# Substitutions in a minibinder against a Bradyrhizobium response regulator

Target, a response regulator from Bradyrhizobium: MSNAVRVLVVEDEALICSFIEDALSDGGFEACSVHSGEAAMSTFRDGRKQCRALLTDVNLGDGISGWELARQVREITPGFPVVYMTSASAPDWKSQGVDGSLLIEKPFAPAQLAAAVSQLLDTGASLGRTTSPAMMGGGSEDRQRGGDPLWS

Starting binder, 89 residues: SEMLREMEESKKQLISYIEKGDLESAKFTFIAFVYHFRDEIREGDKDANRYEKELLLALLRALLKDAKENGDERSIKRIERLIREVEAQ

Predicted structure:
Amino acid sequence: MSNAVRVLVVEDEALICSFIEDALSDGGFEACSVHSGEAAMSTFRDGRKQCRALLTDVNLGDGISGWELARQVREITPGFPVVYMTSASAPDWKSQGVDGSLLIEKPFAPAQLAAAVSQLLDTGASLGRTTSPAMMGGGSEDRQRGGDPLWS
Amino acid sequence: SEMLREMEESKKQLISYIEKGDLESAKFTFIAFVYHFRDEIREGDKDANRYEKELLLALLRALLKDAKENGDERSIKRIERLIREVEAQ
């Protein structure tokens, strides 16, 4: 599977990480898993893994949150694709989430995660019809990108 | 207590899915348990950690059986190692 897109996965519970890794593999991705926001930033700054998307739990225990992690990642790589896994309500995501991100509510079926990553990567290709796995139907205003190039 | 009743119900639900052969629902039930009791597990609550271990072992044994039926040697070895590690806790 020589050309699989690699996803940086940030989840502190190791077995849940294993289920996420299996689901991403079934979806045609490779996972690079770490268990803290600090380890995720170290991996991202290193750059050797060449991850194309971030899939992060918001609540990472001690240390930085997934909200802050995504903001730091976007400071280095503007527009980096982000999927949050969270029990947070939609208002928290609208106030804390980076632009163009997706949110998956906990608890999730692992297959939802591969679909969310695929949707974000395809959104750069300007899909005519898009449904977020985390939110049914009417995307928010952040799904409307009038005047801009199709990819941010 | 109410927390103990919730934990026991999650265990019964997971075992029920395993008995039906519905391993995807069993995985979901374990994930839901961990996230629901995340604070208790992180704080070392003895009941939460005991139930997490029990649910995890039941799930791993079911996944091991499935891997054996499919001849998935890599998964068999990985799951057997995980079971040993959990049992050693």
């Amino acid at each position: 599977m020589s050309n699989a897109v690699r996803v940086l996965v940030v989840e502190d519970e190791a077995l849940i990480c294993s289920f996420i890794e299996d689901a991403l593999s079934d979806g045609g991705f490779e996972a690079c898993s770490v268990h803290s926001g600090e380890a995720a930033m170290s991996t991202f700054r290193d750059g050797r893994k060449q991850c194309r998307a971030l899939l992060t739990d918001v609540n990472l225990g001690d240390g930085i949150s997934g909200w802050e992690l995504a903001r730091q990642v976007r400071e280095i790589t503007p527009g980096f694709p982000v999927v949050y896994m969270t029990s947070a309500s939609a208002p928290d995501w609208k106030s804390q989430g980076v632009d163009g991100s997706l949110l998956i509510e906990k608890p999730f079926a692992p297959a939802q995660l591969a679909a969310a990553v695929s949707q974000l990567l395809d959104t750069g290709a300007s899909l005519g019809r898009t449904t977020s796995p985390a939110m049914m139907g009417g995307g928010s205003e952040d799904r409307q990108r009038g005047g801009d190039p199709l990819w941010s | 207590s109410e927390m103990l009743r919730e934990m026991e119900e999650s265990k019964k639900q997971l075992i029920s899915y395993i008995e039906k052969g519905d391993l995807e629902s069993a995985k979901f039930t374990f994930i839901a348990f961990v996230y629901h009791f995340r604070d208790e597990i992180r704080e070392g609550d003895k009941d939460a950690n005991r139930y997490e271990k029990e649910l995890l072992l039941a799930l791993l044994r079911a996944l091991l059986k499935d891997a054996k039926e499919n001849g998935d040697e890599r998964s068999i070895k990985r799951i057997e190692r995980l079971i040993r590690e959990v049992e050693a806790q």

The target site pairs a hydrophobic surface (L15, I16, F19 and P107 to P110) with a largely acidic polar patch (E11, D12, E13, D57, N59 and K106). The starting binder meets it with helices 2 and 3 and serves as the first running best. All structures and binding effects described here are computed predictions, not measurements.

## Variant 1

Q: Binder K27 and L63 rest against target F19, while binder R38 forms salt bridges with target E11, D12 and D57. Evaluate the effect of K27V, R38H and L63F on affinity.

A: Predicted affinity decreases sharply. No reliable bound arrangement emerges, so contacts cannot show which substitution is responsible.

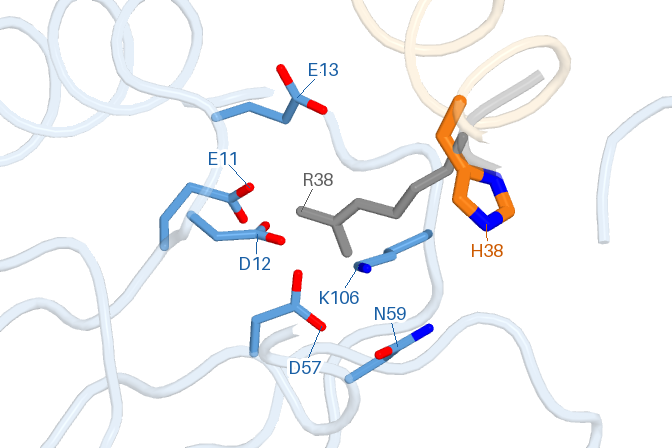
R38H is shown with the old side chain gray, the new one orange, and target residues, including E11, D12 and D57, blue. Only one of the repeated predictions is pictured each time, with dashes for its possible hydrogen bonds; the text goes by what most predictions agree on, which may be fewer bonds.

## Variant 2

Q: Binder A32 touches target P107, binder R38 pairs with the acidic patch, and binder L59 meets target F19. Which direction does binding move with A32I, R38T and L59G?

A: Far downward, in the prediction. The binder's placement becomes uncertain. Glycine may cost both packing and helix stability, but its effect is not isolated.

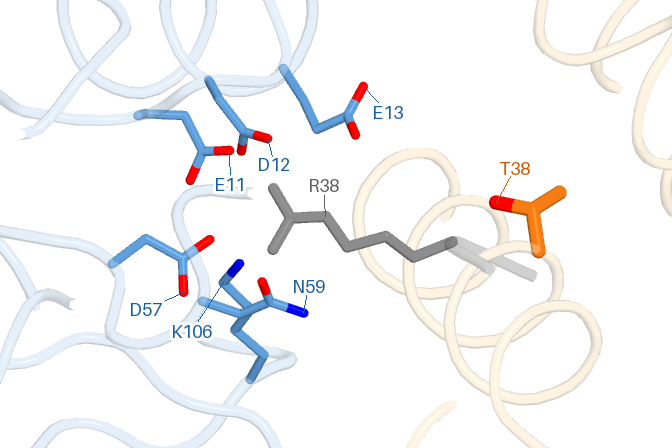
R38T is shown with target E11, D12, D57 and K106.

## Variant 3

Q: Binder I31 sits among target I16, F19 and P110. State whether I31F is favorable or unfavorable for binding.

A: It is predicted to be strongly unfavorable. The complex cannot be modelled with confidence, possibly because the aromatic ring is too bulky for a space that fits isoleucine.

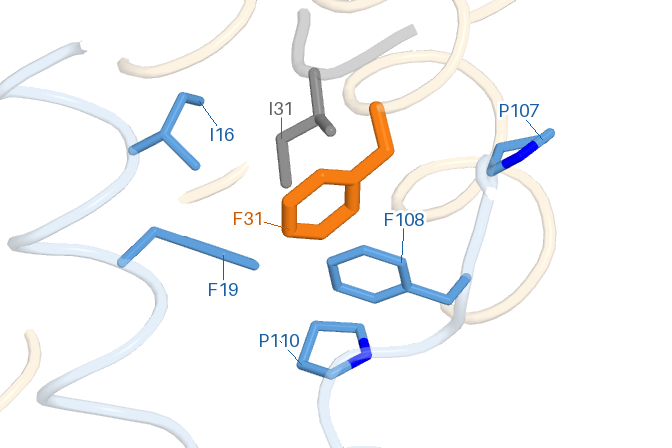
I31F is shown with target I16, F19 and P110.

## Variant 4

Q: Binder E52, on helix 3, lies near target E13, another acid. A colleague asks how the E52K variant binds compared with the running best. What is your opinion?

A: It is predicted to bind more strongly and becomes the running best. K52 forms a salt bridge with target E13, so the gain probably comes from turning repulsion into attraction. Binder I31 also reaches target F108, and binder R78 hydrogen-bonds to target S18.

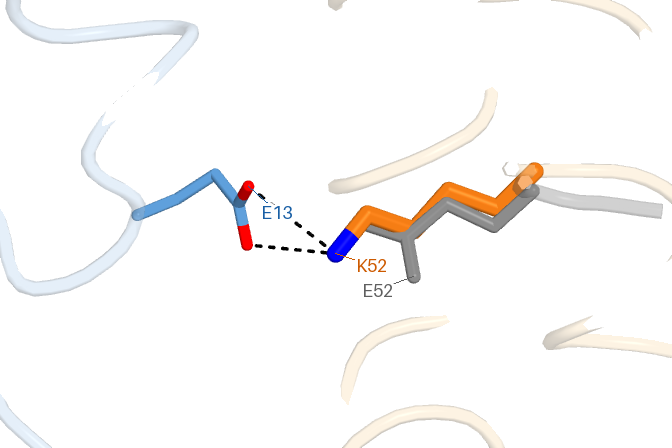
E52K is shown with target E13.

## Variant 5

Q: Binder A32 touches target P107, and binder R38 pairs with the acidic patch. Binder Y35 hydrogen-bonds to target E11 and lies against I16, K106 and F108. Are A32V, Y35E and R38Y worth making?

A: Probably not; binding is predicted to fall steeply. The binder shifts, and its R42 loses hydrogen bonds to target N59. V32 still touches target P107, Y38 meets target N59 and G61, and E35 pairs with target K106 but approaches D57. Lost aromatic packing and charge repulsion may both contribute.

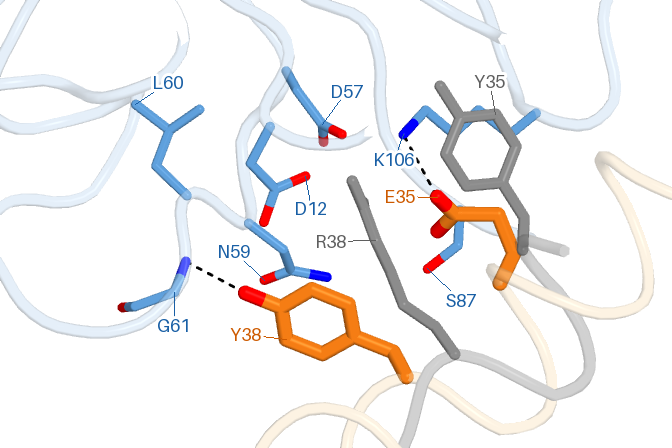
Y35E and R38Y are shown with target D57, N59, G61 and K106.

## Variant 6

Q: In the running best, binder K27 only grazes target F19. Evaluate the effect of K27W on affinity.

A: Computed affinity decreases greatly. No dependable complex results. Tryptophan may be too large here, though there are no contacts to confirm it.

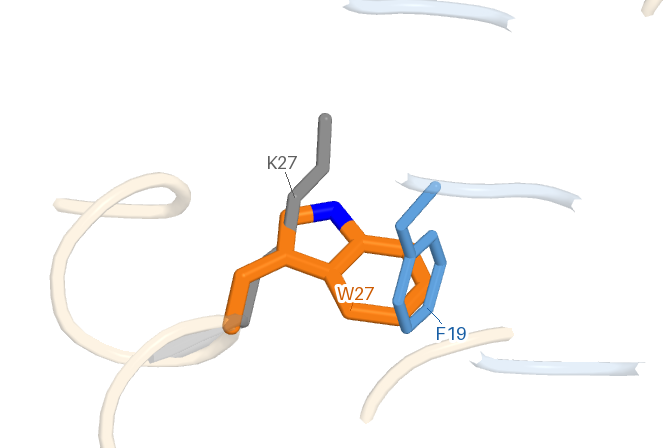
K27W is shown with target F19, with the variant laid onto the earlier design's pose.

## Variant 7

Q: On binder helix 4, R74 and V86 make no lasting target contact, while R78 hydrogen-bonds to target S18 and forms a salt bridge with D22. Which direction does binding move with R74K, R78K and V86A?

A: Upward, as modelled, and all three substitutions carry forward. K78 keeps both of arginine's interactions. Binder F30, I31 and L60 gain packing against target I16, P107 and L15, respectively, while binder F28 leaves target A109 and binder I31 leaves target F108. These exchanges do not clearly explain the gain.

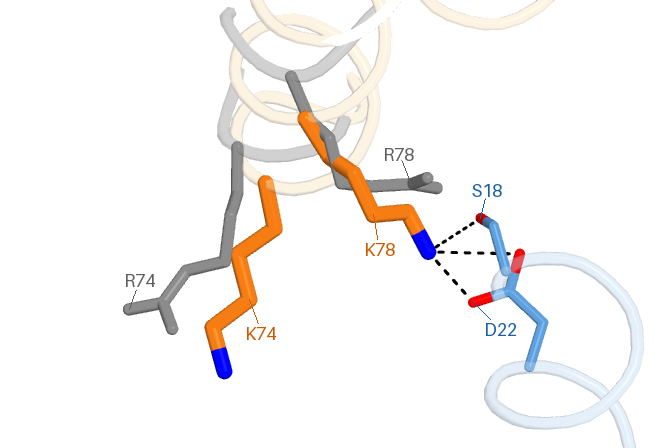
R78K and R74K are shown with target S18 and D22.

## Variant 8

Q: Binder K52 forms a salt bridge with target E13. State whether K52L is favorable or unfavorable for binding.

A: Unfavorable, by prediction. L52 leans on target L15, and the binder shifts, rearranging its hydrophobic contacts. The new packing apparently cannot make up for the lost charge pair.

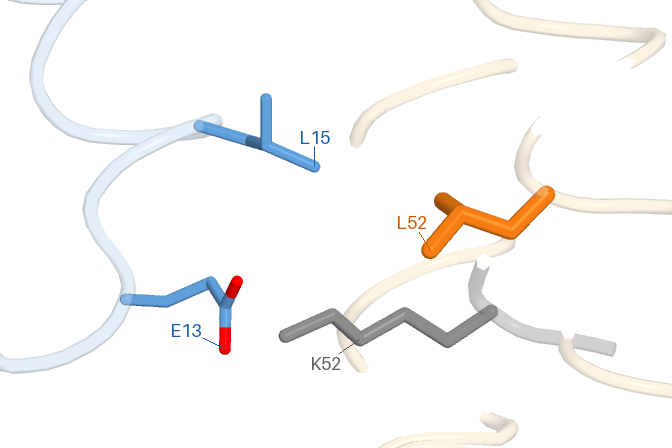
K52L is shown with target E13 and L15.

## Variant 9

Q: Binder K27 now rests against target F19. A colleague wonders whether K27V alone weakens, strengthens or preserves binding. What do you think?

A: Binding is expected to weaken. V27 touches target F19 and P110, but packing changes elsewhere, with binder F30, I31 and L60 losing target I16, P107 and L15, respectively. A branched valine may suit this helical position less well than flexible lysine.

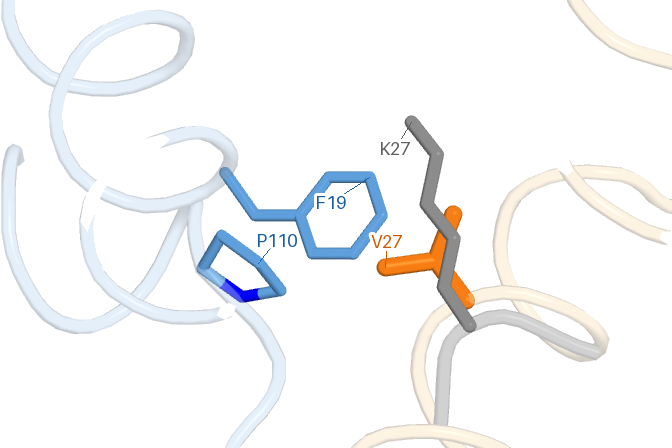
K27V is shown with target F19 and P110.

## Variant 10

Q: Binder F28 covers target P107 and F108, binder R38 pairs with the acidic patch, and binder D39 brushes target N59. Are F28L, R38W and D39N worth making?

A: Probably not; binding is predicted to fall. L28 touches target A109 and W151 instead, W38 lies against target N59, and N39 has no lasting contact. Binder R42 loses its hydrogen bonds to target N59. Several of these changes could share the blame.

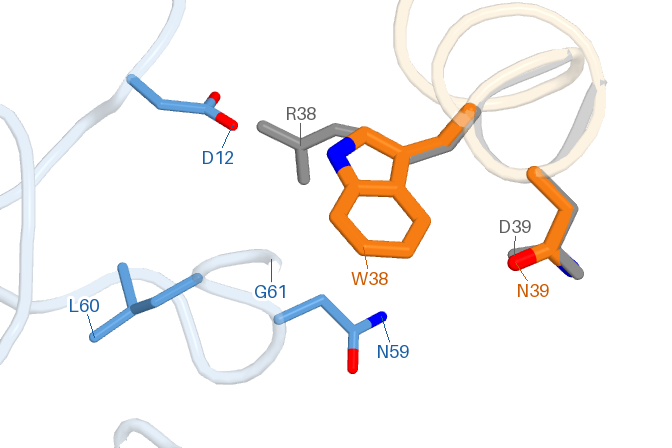
R38W and D39N are shown with target D12, N59, L60 and G61, with the old binder laid onto the new pose.

## Variant 11

Q: Binder F28 meets target P107 and F108, binder V34 meets target E13 and I16, and binder R38 pairs with the acidic patch. Evaluate the effect of F28Y, V34R and R38H on affinity.

A: No discernible effect is predicted, so the running best stays. Y28 and R34 preserve the packing, and R34 adds a salt bridge to target E13. H38 touches target N59 without arginine's salt bridges. Gains and losses may cancel, or each may be small.

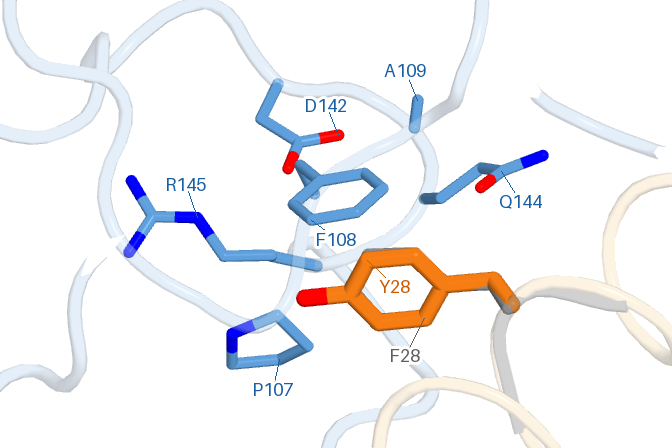
F28Y is shown with target P107, F108 and A109, with the old binder laid onto the new pose.

## Variant 12

Q: Binder R38 pairs with target E11, D12 and D57 and lies near the positive K106. Which direction does binding move with R38E?

A: Predicted binding stays about flat, and the running best is unchanged. E38 forms a salt bridge with target K106 and a hydrogen bond with N59, but sits near D57. Either charge seems to meet both attraction and repulsion here.

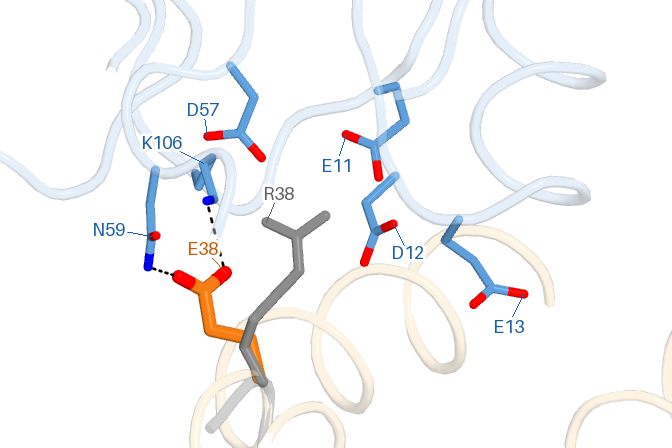
R38E is shown with target E11, D12, D57, N59 and K106.

## Variant 13

Q: Binder Y35 hydrogen-bonds to target E11 and nestles against I16, K106 and F108. State whether Y35Q is favorable or unfavorable for binding.

A: It is computed to be unfavorable. Q35 still touches target K106 and F108 but loses E11 and I16. Glutamine probably lacks the reach and broad face that let tyrosine span these residues.

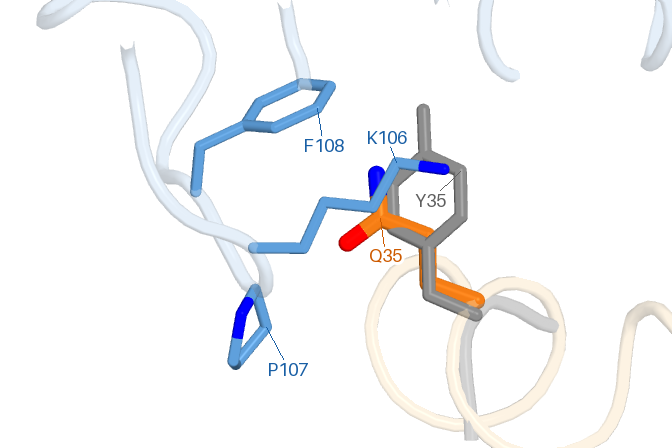
Y35Q is shown with target K106, P107 and F108, with the old binder laid onto the new pose.

## Variant 14

Q: Binder Y35 hydrogen-bonds to target E11, binder R38 pairs with the acidic patch, and binder K52 pairs with target E13. A colleague asks how a variant with Y35W, R38E and K52E compares with the running best. What is your view?

A: It is predicted to bind far more poorly. No trustworthy binding mode appears. Since R38E alone is about neutral, crowding by W35 and renewed repulsion at E52 are the likelier causes.

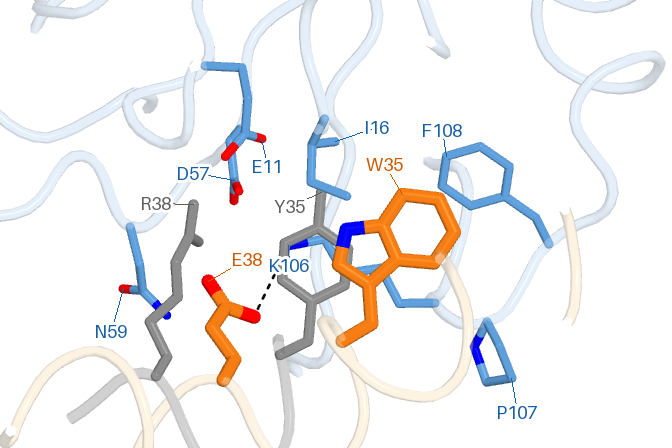
Y35W and R38E are shown with target E11, I16, K106 and F108.

## Variant 15

Q: Binder V34 touches target E13 and I16, and binder R38 pairs with the acidic patch. Binder R42 pairs with target D12 and hydrogen-bonds to N59. Are V34L, R38N and R42H worth making?

A: Probably not; a large drop in binding is predicted. L34 keeps valine's contacts, N38 hardly reaches target N59, and H42 only hydrogen-bonds to target D12. Binder Y35 also loses its hydrogen bond to target E11 and its packing against I16. Shortening both arginines may leave the polar patch poorly engaged.

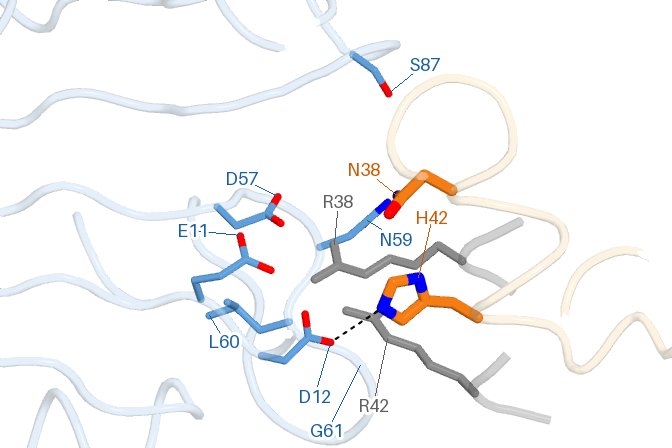
R38N and R42H are shown with target E11, D12, D57 and N59.

## Variant 16

Q: Binder R38 pairs with the acidic patch, binder L56 touches target L15, and binder K74 has no lasting target contact. Evaluate the effect of R38E, L56K and K74R on affinity.

A: Predicted affinity increases, making this the running best. K56 keeps the contact with target L15 and adds a salt bridge to E13. E38 engages target N59 and K106, R74 has no steady partner, and binder R42 loses its salt bridge to target D12. With R38E about neutral alone, L56K is a plausible contributor, but no variant isolates it.

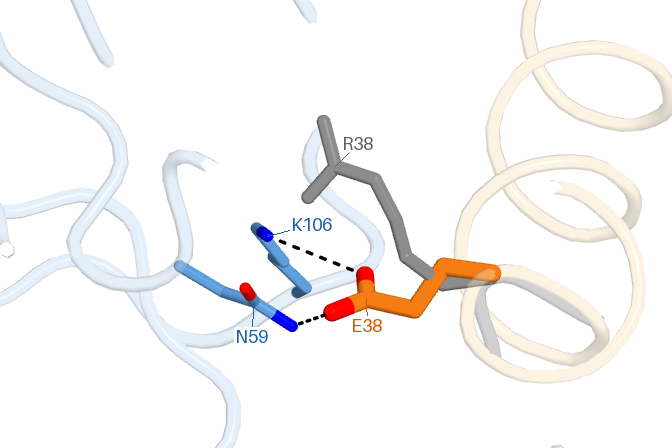
R38E is shown with target N59 and K106, with the old binder laid onto the new pose.

## The overall best

Variant 16 is the best design and is predicted to bind far better than the start. It carries R38E, E52K, L56K, R78K and V86A, with position 74 back to arginine.

Final sequence: SEMLREMEESKKQLISYIEKGDLESAKFTFIAFVYHFEDEIREGDKDANRYKKELKLALLRALLKDAKENGDERSIKKIERLIREAEAQ

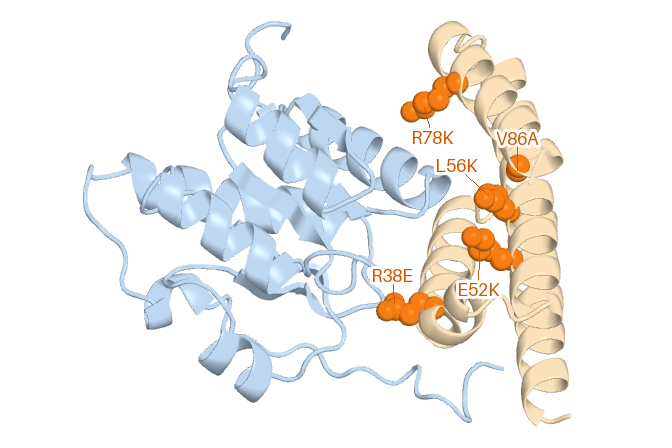
The final complex is shown with the target pale blue, the binder pale orange, and side chains that differ from the start as orange spheres.

## What this target wants from a binder

The predictions favor a closely fitted hydrophobic face on binder helix 2, with an aromatic ring at 28, isoleucine at 31 and tyrosine at 35, alongside F30, A32 and V34. Binder L59, L60 and L63 help cover target L15 and F19, and lysine does better at binder position 27 than valine or tryptophan.

Around that core, they favor positive charge near target E13, clearly at binder position 52 and possibly at 56. The best design also keeps binder R42 against target N59 and a basic residue at 78 facing target S18 and D22. Binder position 38 accepts either arginine or glutamate.

The predictions argue against bulky rings at binder positions 27 and 31, replacing Y35, and glutamate or leucine at 52. Glycine at 59 and shortening both R38 and R42 also look risky, although these appear only alongside other substitutions.